# A nanobody against the sheet face of a DUF3833 protein

This site asks a binder to cover exposed aromatic side chains on a run of β-strands while also accommodating the acidic and basic residues around them. The target is a DUF3833 family protein from Candidatus Odyssella sp., and the binder is a 125-residue nanobody. All structures and changes in binding here are a model's predictions, not measurements.

Target sequence: MDAISADCARLPAKALGAFAFEEFFLGSIGGSGFVEDRRGRVRRAFTVEMQGYWSGPDFVLDEVFRFRDGEIQRRSWRVTCAGGGRYWAAADDIVGFAEGTAGPGSIRWRYRLLVPVGRRKIAISFDDRMHLMDDGTLLDVSDMRKFGIRVGRLVLALARRP

Starting nanobody: QVQLVESGGGVVQTGDSLMLSCTVSGHISRESPMGWFRQTPRKQREFVAAINAGNGATIYGNSVKGRFTVSRDNAKNMVYLRMNSLKPEDTAVYFCAVKDYDDDSDDSSLEFDYWGQGTQVTVSS

A model of the two together, with the target as the first chain:
Amino acid sequence: MDAISADCARLPAKALGAFAFEEFFLGSIGGSGFVEDRRGRVRRAFTVEMQGYWSGPDFVLDEVFRFRDGEIQRRSWRVTCAGGGRYWAAADDIVGFAEGTAGPGSIRWRYRLLVPVGRRKIAISFDDRMHLMDDGTLLDVSDMRKFGIRVGRLVLALARRP
Amino acid sequence: QVQLVESGGGVVQTGDSLMLSCTVSGHISRESPMGWFRQTPRKQREFVAAINAGNGATIYGNSVKGRFTVSRDNAKNMVYLRMNSLKPEDTAVYFCAVKDYDDDSDDSSLEFDYWGQGTQVTVSS
Repeated sequence: MDAISADCARLPAKALGAFAFEEFFLGSIGGSGFVEDRRGRVRRAFTVEMQGYWSGPDFVLDEVFRFRDGEIQRRSWRVTCAGGGRYWAAADDIVGFAEGTAGPGSIRWRYRLLVPVGRRKIAISFDDRMHLMDDGTLLDVSDMRKFGIRVGRLVLALARRP
Repeated sequence: QVQLVESGGGVVQTGDSLMLSCTVSGHISRESPMGWFRQTPRKQREFVAAINAGNGATIYGNSVKGRFTVSRDNAKNMVYLRMNSLKPEDTAVYFCAVKDYDDDSDDSSLEFDYWGQGTQVTVSS
């Protein structure tokens, strides 16, 4: 196992009985999901591959989303343990940083993602509620909002790969 | 009421180091992020770095990781940003900011609550 960052070694969520993001996401993760519009209609289905690893003091999570329509989206998160069951994460298309709050078998992430719309980028708020199932699957339901109004929903199932 | 005052800006050359300071007046909760943003003309405000007021955990924006260090002095109620290996692209007005988690609601702005007036950093070629 690679070295744990100083912040995660000092401030582990696991010591509070909370979901350890950096333990679940270490290594290869795969999954499938879809995005619904506000009427509940499935608009986009996708697969995702993730690779989590330590890079010096940071936990890095690389994501590749492959949408059924052929679009590929890539994002690299830098994640730190912020203490008290909290995580912070940064990525190139995030306004400020993401805030994660872990509980028993669960983690909630809140962030604002810059989404291209025509020639502009629009900040969309995501509220990802992830729950670890008894079979080791991590199920996520994410609300997507603009100006406080839900504009869509993302559903995602993730599993560690052997 | 929280008030923030930045200092330490100035004109430096490429490759120089500079340290910004932020005096924090008023009460904030221990878990609140205290940090730095920067603004250039014609661009959206960019996140630079933040530190947890109580436990010292840090997070950095990708453009500054490895070059900048955020730190705090709780006895003096100060937040610092040490900027090494400065580039012309680092030219901006730098703002100190705090998000007070005690003021946070569940419908929940991710916006920082309190902002300083800014201090100019200019990096010459």

Numbering runs sequentially along each chain, not by an antibody scheme. Substitutions always refer to the binder, and each candidate is compared with the incumbent, the best design so far.

At the start, binder P33, F47, I59 and F112 surround the target's aromatic pair, W88 and F97. CDR2 also reaches target L11 and A82, while CDR3 meets target E99, R110 and R112.

## CDR2 and the aromatic patch

N55T changes a CDR2 asparagine that packs against target L11 and hydrogen-bonds with target R10 and the A82 backbone. The modelled interaction gets stronger, and threonine is carried forward. The contacts are the same, so they do not explain the gain.

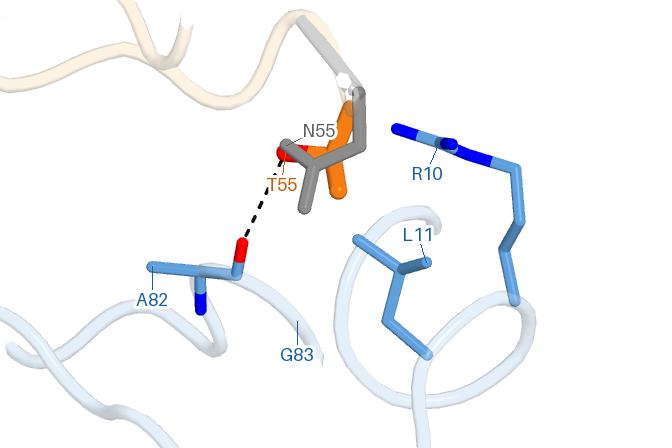
N55T beside target R10, L11, A82 and G83, with the old side chain gray, the new one orange and target residues blue. Throughout, dashed lines are the polar contacts of just the one model drawn; the discussion ignores those that don't recur across predictions.

I59P replaces the CDR2 isoleucine lying across target W88, A89, A90 and F97. The modelled interaction becomes much weaker, with no reliable pose. Proline probably covers this nonpolar patch poorly, and it may also distort the binder's strand.

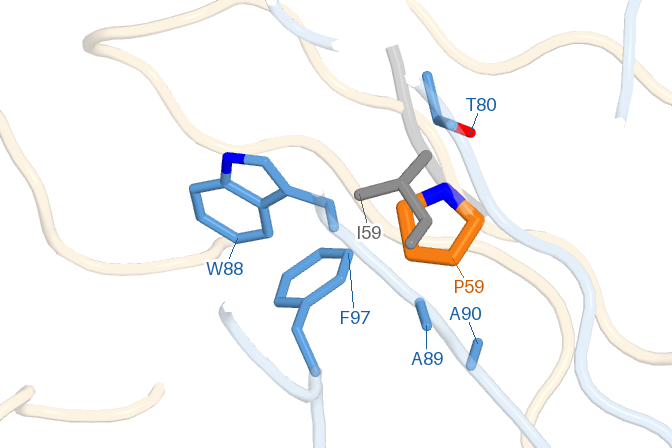
I59P with target T80, W88, A89, A90 and F97.

## CDR3 and the charged strands

D104S+S109G alters two CDR3 residues: D104 has no steady partner, and S109 grazes target E99. The modelled interaction is essentially unchanged, and the incumbent stays. S104 remains unengaged, G109 skims target E99 and R110, and binder L110 loses its packing against target E99.

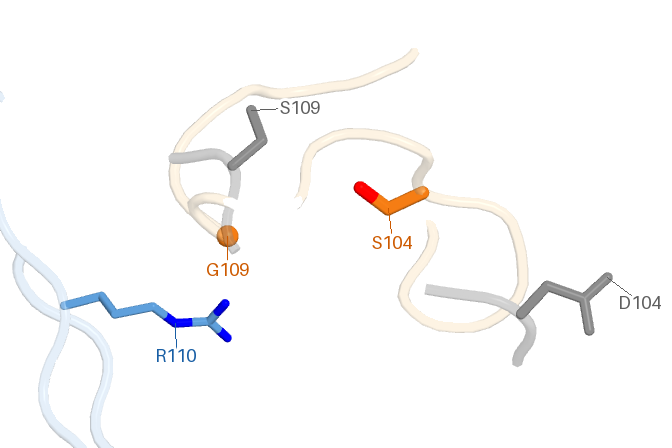
D104S+S109G with target R110.

K99R+S109G combines the same serine replacement with a change to the CDR3 lysine that forms a salt bridge with target E99. This pair strengthens the modelled interaction and joins the incumbent. Binder R99 keeps the bridge, though it sits near the like charge of target R110, and binder P33 loses target F97. Arginine's broad guanidinium group may engage the carboxylate better, but neither substitution is tested alone.

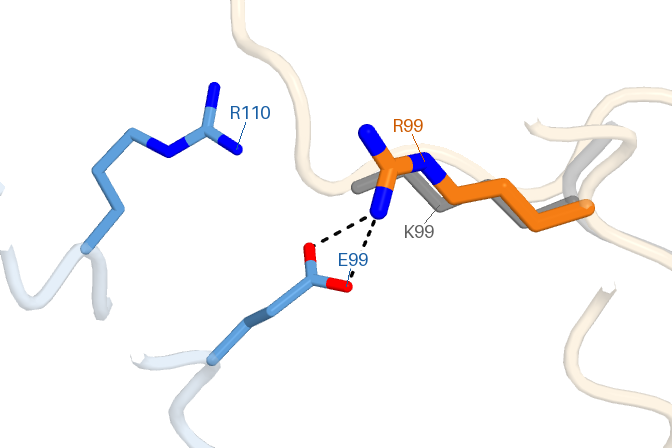
K99R with target E99 and R110.

## Both loops around the aromatic patch

A57W+R99K enlarges a CDR2 alanine resting against target D7 and A82, and returns the partner of target E99 to lysine. The result is a far weaker modelled interaction and no trustworthy pose. Lysine was compatible with the starting pose, so crowding by tryptophan is a plausible cause.

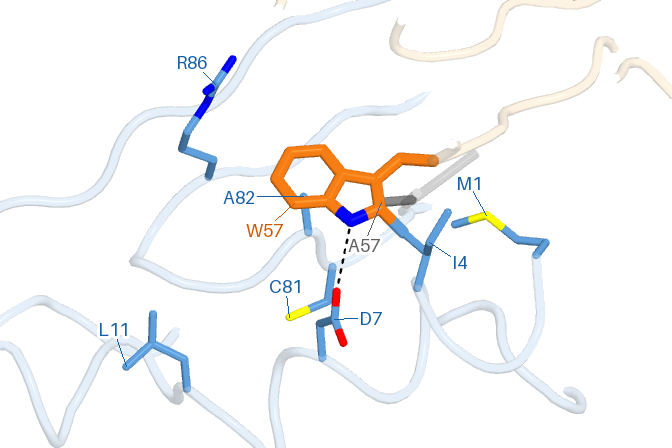
A57W with target M1, I4, D7, L11, C81, A82 and R86.

I59T+Y101H changes the isoleucine on the aromatic patch and a CDR3 tyrosine that packs against target R86 and E99, hydrogen-bonding to the latter. The modelled interaction weakens sharply, and the binder cannot be placed with confidence. Threonine brings a hydroxyl to a nonpolar surface, while histidine lacks tyrosine's reach; either could be responsible.

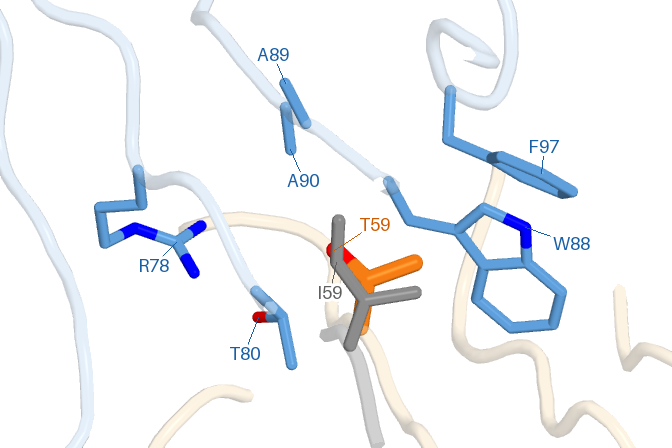
I59T with target R78, T80, W88, A89, A90 and F97.

G56L+Y101E replaces a CDR2 glycine that brushes target R10, along with the same tyrosine. A much weaker modelled interaction follows. L56 only grazes target I4 and A6, and E101 puts a negative charge beside target E99. Binder T55 loses its bond to target R10, although binder S108 gains one to target R110. Repulsion and lost aromatic packing are likely costs, and the loop may also need its glycine.

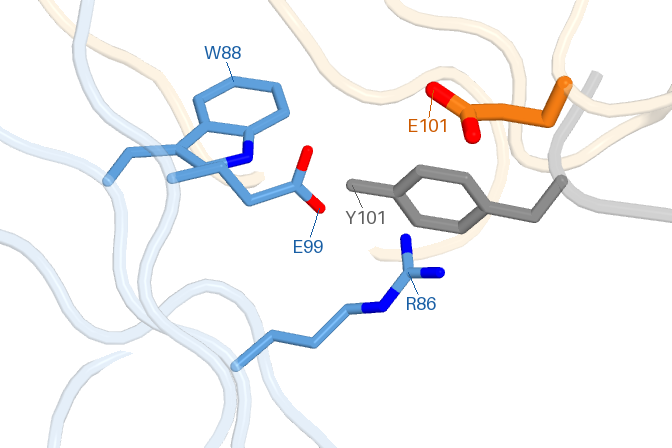
Y101E with target R86, W88 and E99.

## The far end of CDR3

G109S+E111S changes the glycine skimming target E99 and R110 and the glutamate paired with target R112. The modelled interaction is greatly weakened, leaving no dependable pose. Since earlier designs accommodate S109, suspicion falls on the lost acidic side chain, though it is not isolated.

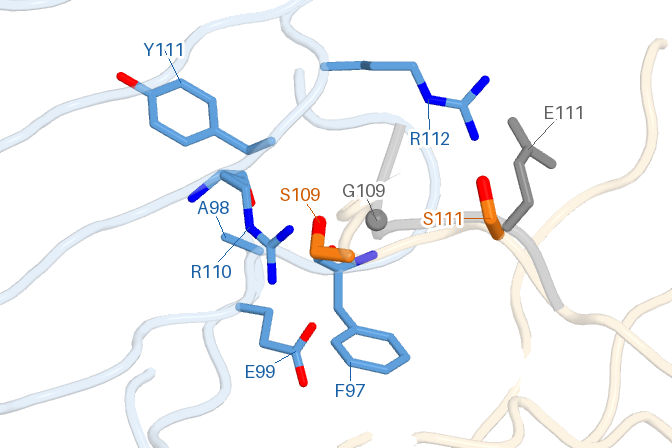
G109S+E111S laid onto the earlier design's pose, with target F97, A98, E99, R110, Y111 and R112.

R99K+G109F alters the arginine bridging to target E99 and that same lightly engaged glycine. Here the modelled interaction gets far weaker. F109 packs against target R110, but K99 now hardly reaches target E99, and binder T55 loses target R10 and L11. The ring may gain its contact by shifting the binder away from more useful ones.

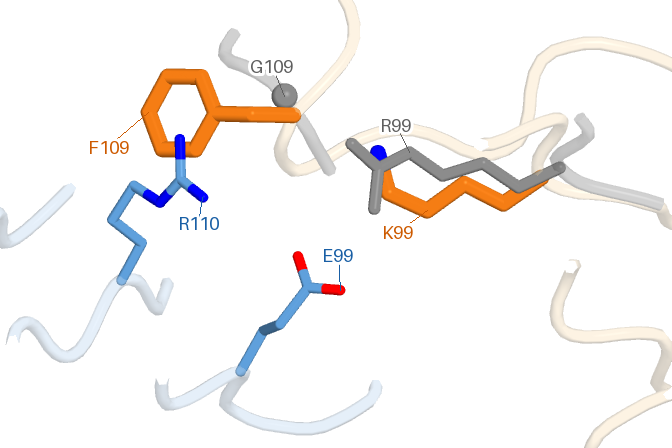
R99K+G109F with target E99 and R110.

S108H replaces a CDR3 serine in glancing contact with target R110. The modelled interaction weakens. Histidine finds no steady partner, and so small a change in contacts leaves the cause unclear.

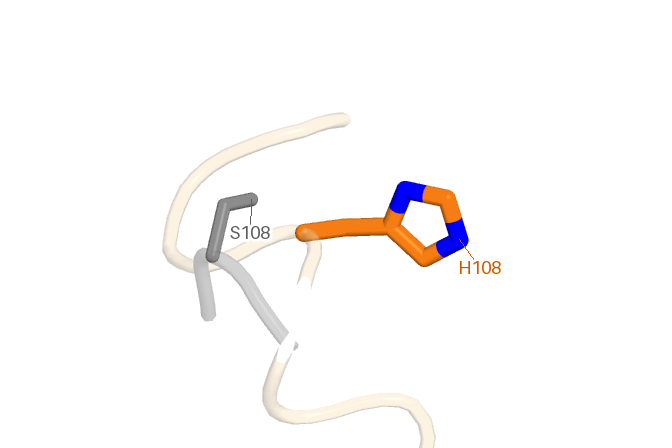
S108H, with no target residue close enough to be drawn.

## The CDR2 tip and neighbouring contacts

T55Y+D106Q changes the threonine touching target R10, L11 and A82, plus a CDR3 aspartate with no steady contact. The modelled interaction grows stronger, and both substitutions enter the incumbent. Y55 gives up the hydrogen bonds and packs against target L11, A82 and G83, while Q106 stays free. Binder P33, A57 and R99 gain packing on target F97, W88 and E99 respectively, and binder A50 loses target F97. Broader nonpolar coverage is a likely reason, although removing the aspartate's charge may contribute.

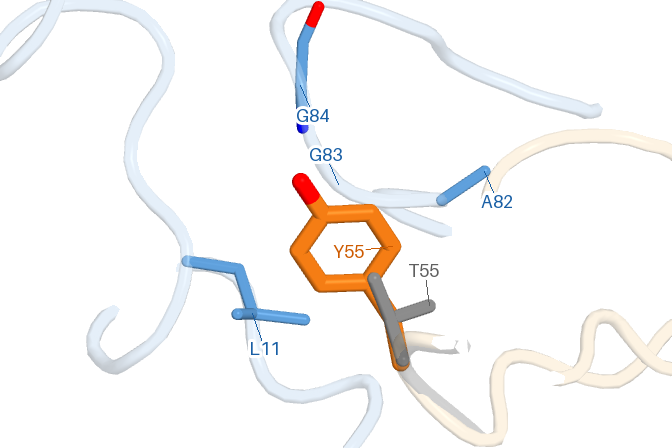
T55Y with target L11, A82, G83 and G84.

Y55L+D107G replaces that tyrosine and a CDR3 aspartate that bridges to target R108 but lies near target D127. The modelled interaction holds about level, so the incumbent remains. Leucine covers the same target residues, suggesting that nonpolar bulk matters more than an aromatic ring. G107 touches nothing steadily, binder E31 gains target G83, and binder N62 moves its bond from target D92 to the A91 backbone. The bridge from binder E111 to target R112 also disappears, so it is evidently not always essential.

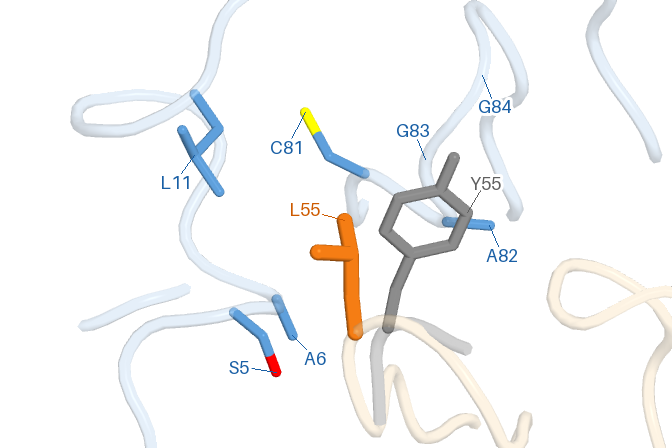
Y55L with target S5, A6, L11, C81, A82, G83 and G84.

## The central packing surface

A50W+L110V changes a CDR2 alanine at the fringe of target W88 and F97, and the CDR3 leucine lying on target E99, R110 and Y111. The modelled interaction gets much weaker, and no credible pose emerges. Tryptophan may overfill the centre, while the shorter valine may fall short of its strand.

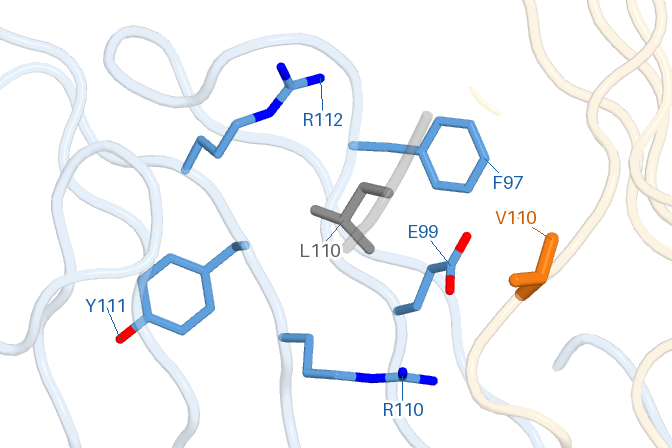
L110V laid onto the earlier design's pose, with target F97, E99, R110, Y111 and R112.

I59W+R99E replaces the isoleucine over target W88 and F97 and the arginine paired with target E99. With these two, the modelled interaction is far weaker and the placement uncertain. Glutamate would turn attraction into repulsion, and tryptophan may not fit where isoleucine does.

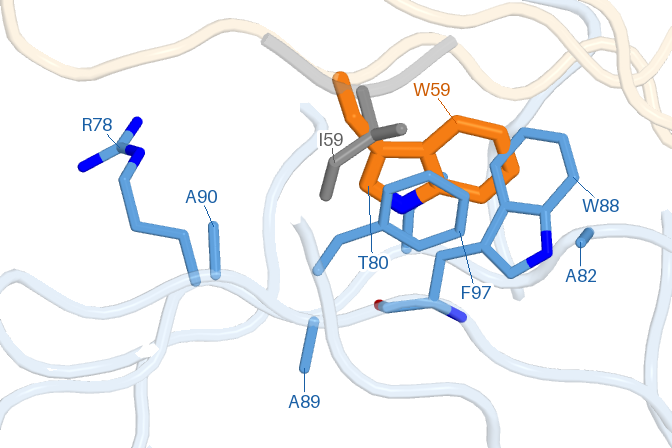
I59W laid onto the earlier design's pose, with target R78, T80, A82, W88, A89, A90 and F97.

## The rim of the interface

Y55S+Y101V removes two binder tyrosines, the first covering target L11, A82 and G83, the second engaging target R86, W88 and E99. The modelled interaction weakens greatly. S55 makes only a hydrogen bond to the target A82 backbone, binder N52 loses its own bond there, and V101 has no steady contact. Both replacements appear too small to cover the vacated surface.

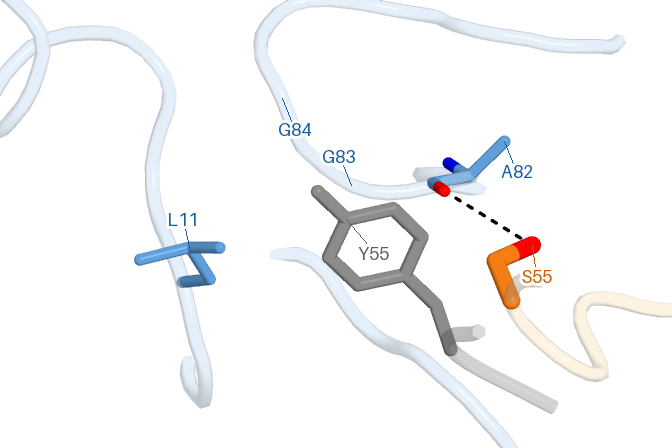
Y55S with target L11, A82, G83 and G84.

E31K+Y55P changes a CDR1 glutamate resting on target R86 and the tyrosine at the CDR2 tip. The outcome is a much weaker modelled interaction. K31 has no steady partner, P55 only brushes target I4, and binder P33, N52 and A57 all lose contacts, despite gains at binder A50 and T58. Proline may reshape the loop, and target R86 may repel the lysine.

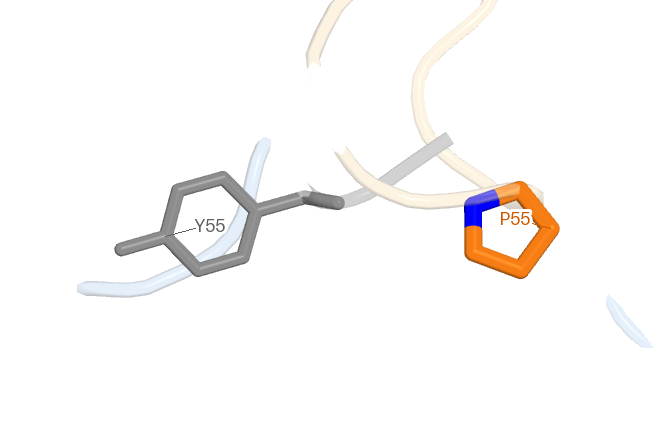
Y55P with the old binder laid onto the new pose and no target residue close enough to be drawn.

Q106Y replaces the unengaged CDR3 glutamine. The modelled interaction hardly changes, and the incumbent keeps glutamine. Tyrosine only skims target R110, consistent with a position largely outside the interface.

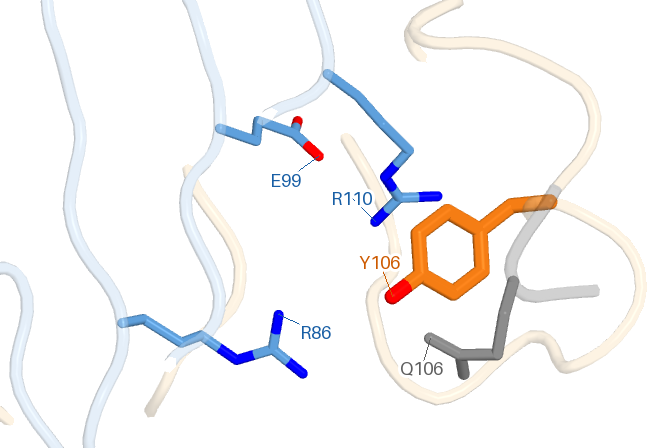
Q106Y with the old binder laid onto the new pose, showing target R86, E99 and R110.

Y55N+R99K restores the starting residues at the positions that cover target L11, A82 and G83 and bridge to target E99. The modelled interaction becomes far weaker. N55 bonds to the target A82 backbone without the packing, and K99 scarcely reaches target E99. Binder A57 loses target W88 and binder E111 loses target R112, while binder T58 gains a bond to target T80. This supports tyrosine and arginine as a pair without dividing the credit.

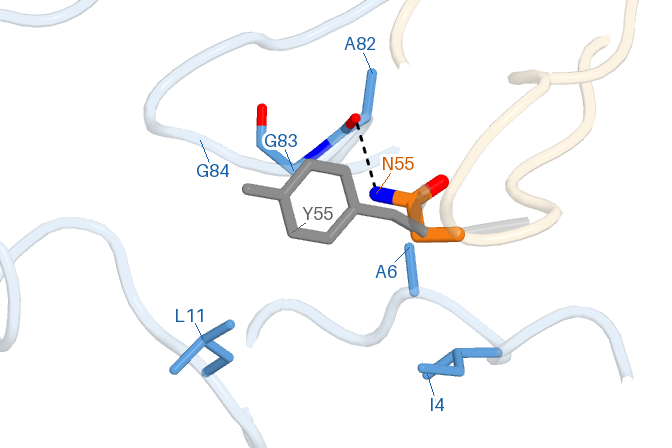
Y55N with target I4, A6, L11, A82, G83 and G84.

## What the target asks of a binder

The best design carries N55Y+K99R+D106Q+S109G. Its modelled interaction is far stronger than that of the starting nanobody, and its interface is predicted with confidence.

Final nanobody: QVQLVESGGGVVQTGDSLMLSCTVSGHISRESPMGWFRQTPRKQREFVAAINAGYGATIYGNSVKGRFTVSRDNAKNMVYLRMNSLKPEDTAVYFCAVRDYDDDSQDSGLEFDYWGQGTQVTVSS

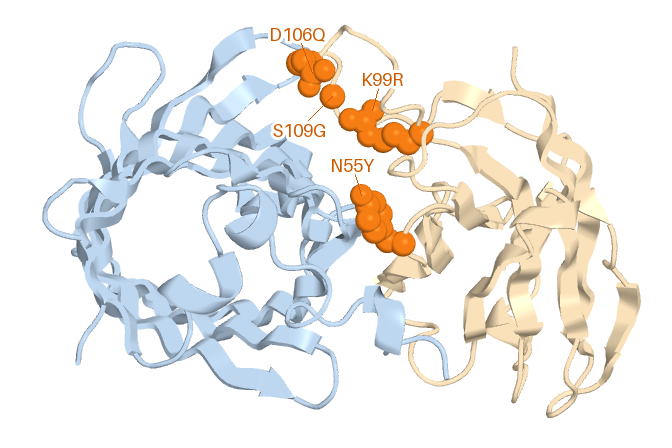
The final complex, with the target pale blue, the binder pale orange and side chains that differ from the start as orange spheres.

The predictions favor a close-fitting nonpolar cover for target W88 and F97, supplied by binder P33, F47, I59 and F112. At binder position 55, they favor tyrosine or leucine over target L11, A82 and G83. Target E99 is best served by binder R99 and Y101, with binder L110 packed alongside. Binder E111 against target R112 is worth keeping, on less consistent evidence, while binder positions 104 and 106 appear tolerant.

They disfavor proline at binder 55 or 59, acids facing target E99, smaller residues at binder 101 or 110, and added bulk at binder 50, 56, 57, 59, 108 or 109. Only I59P and S108H are tested alone among these, so the other cautions rest on paired substitutions.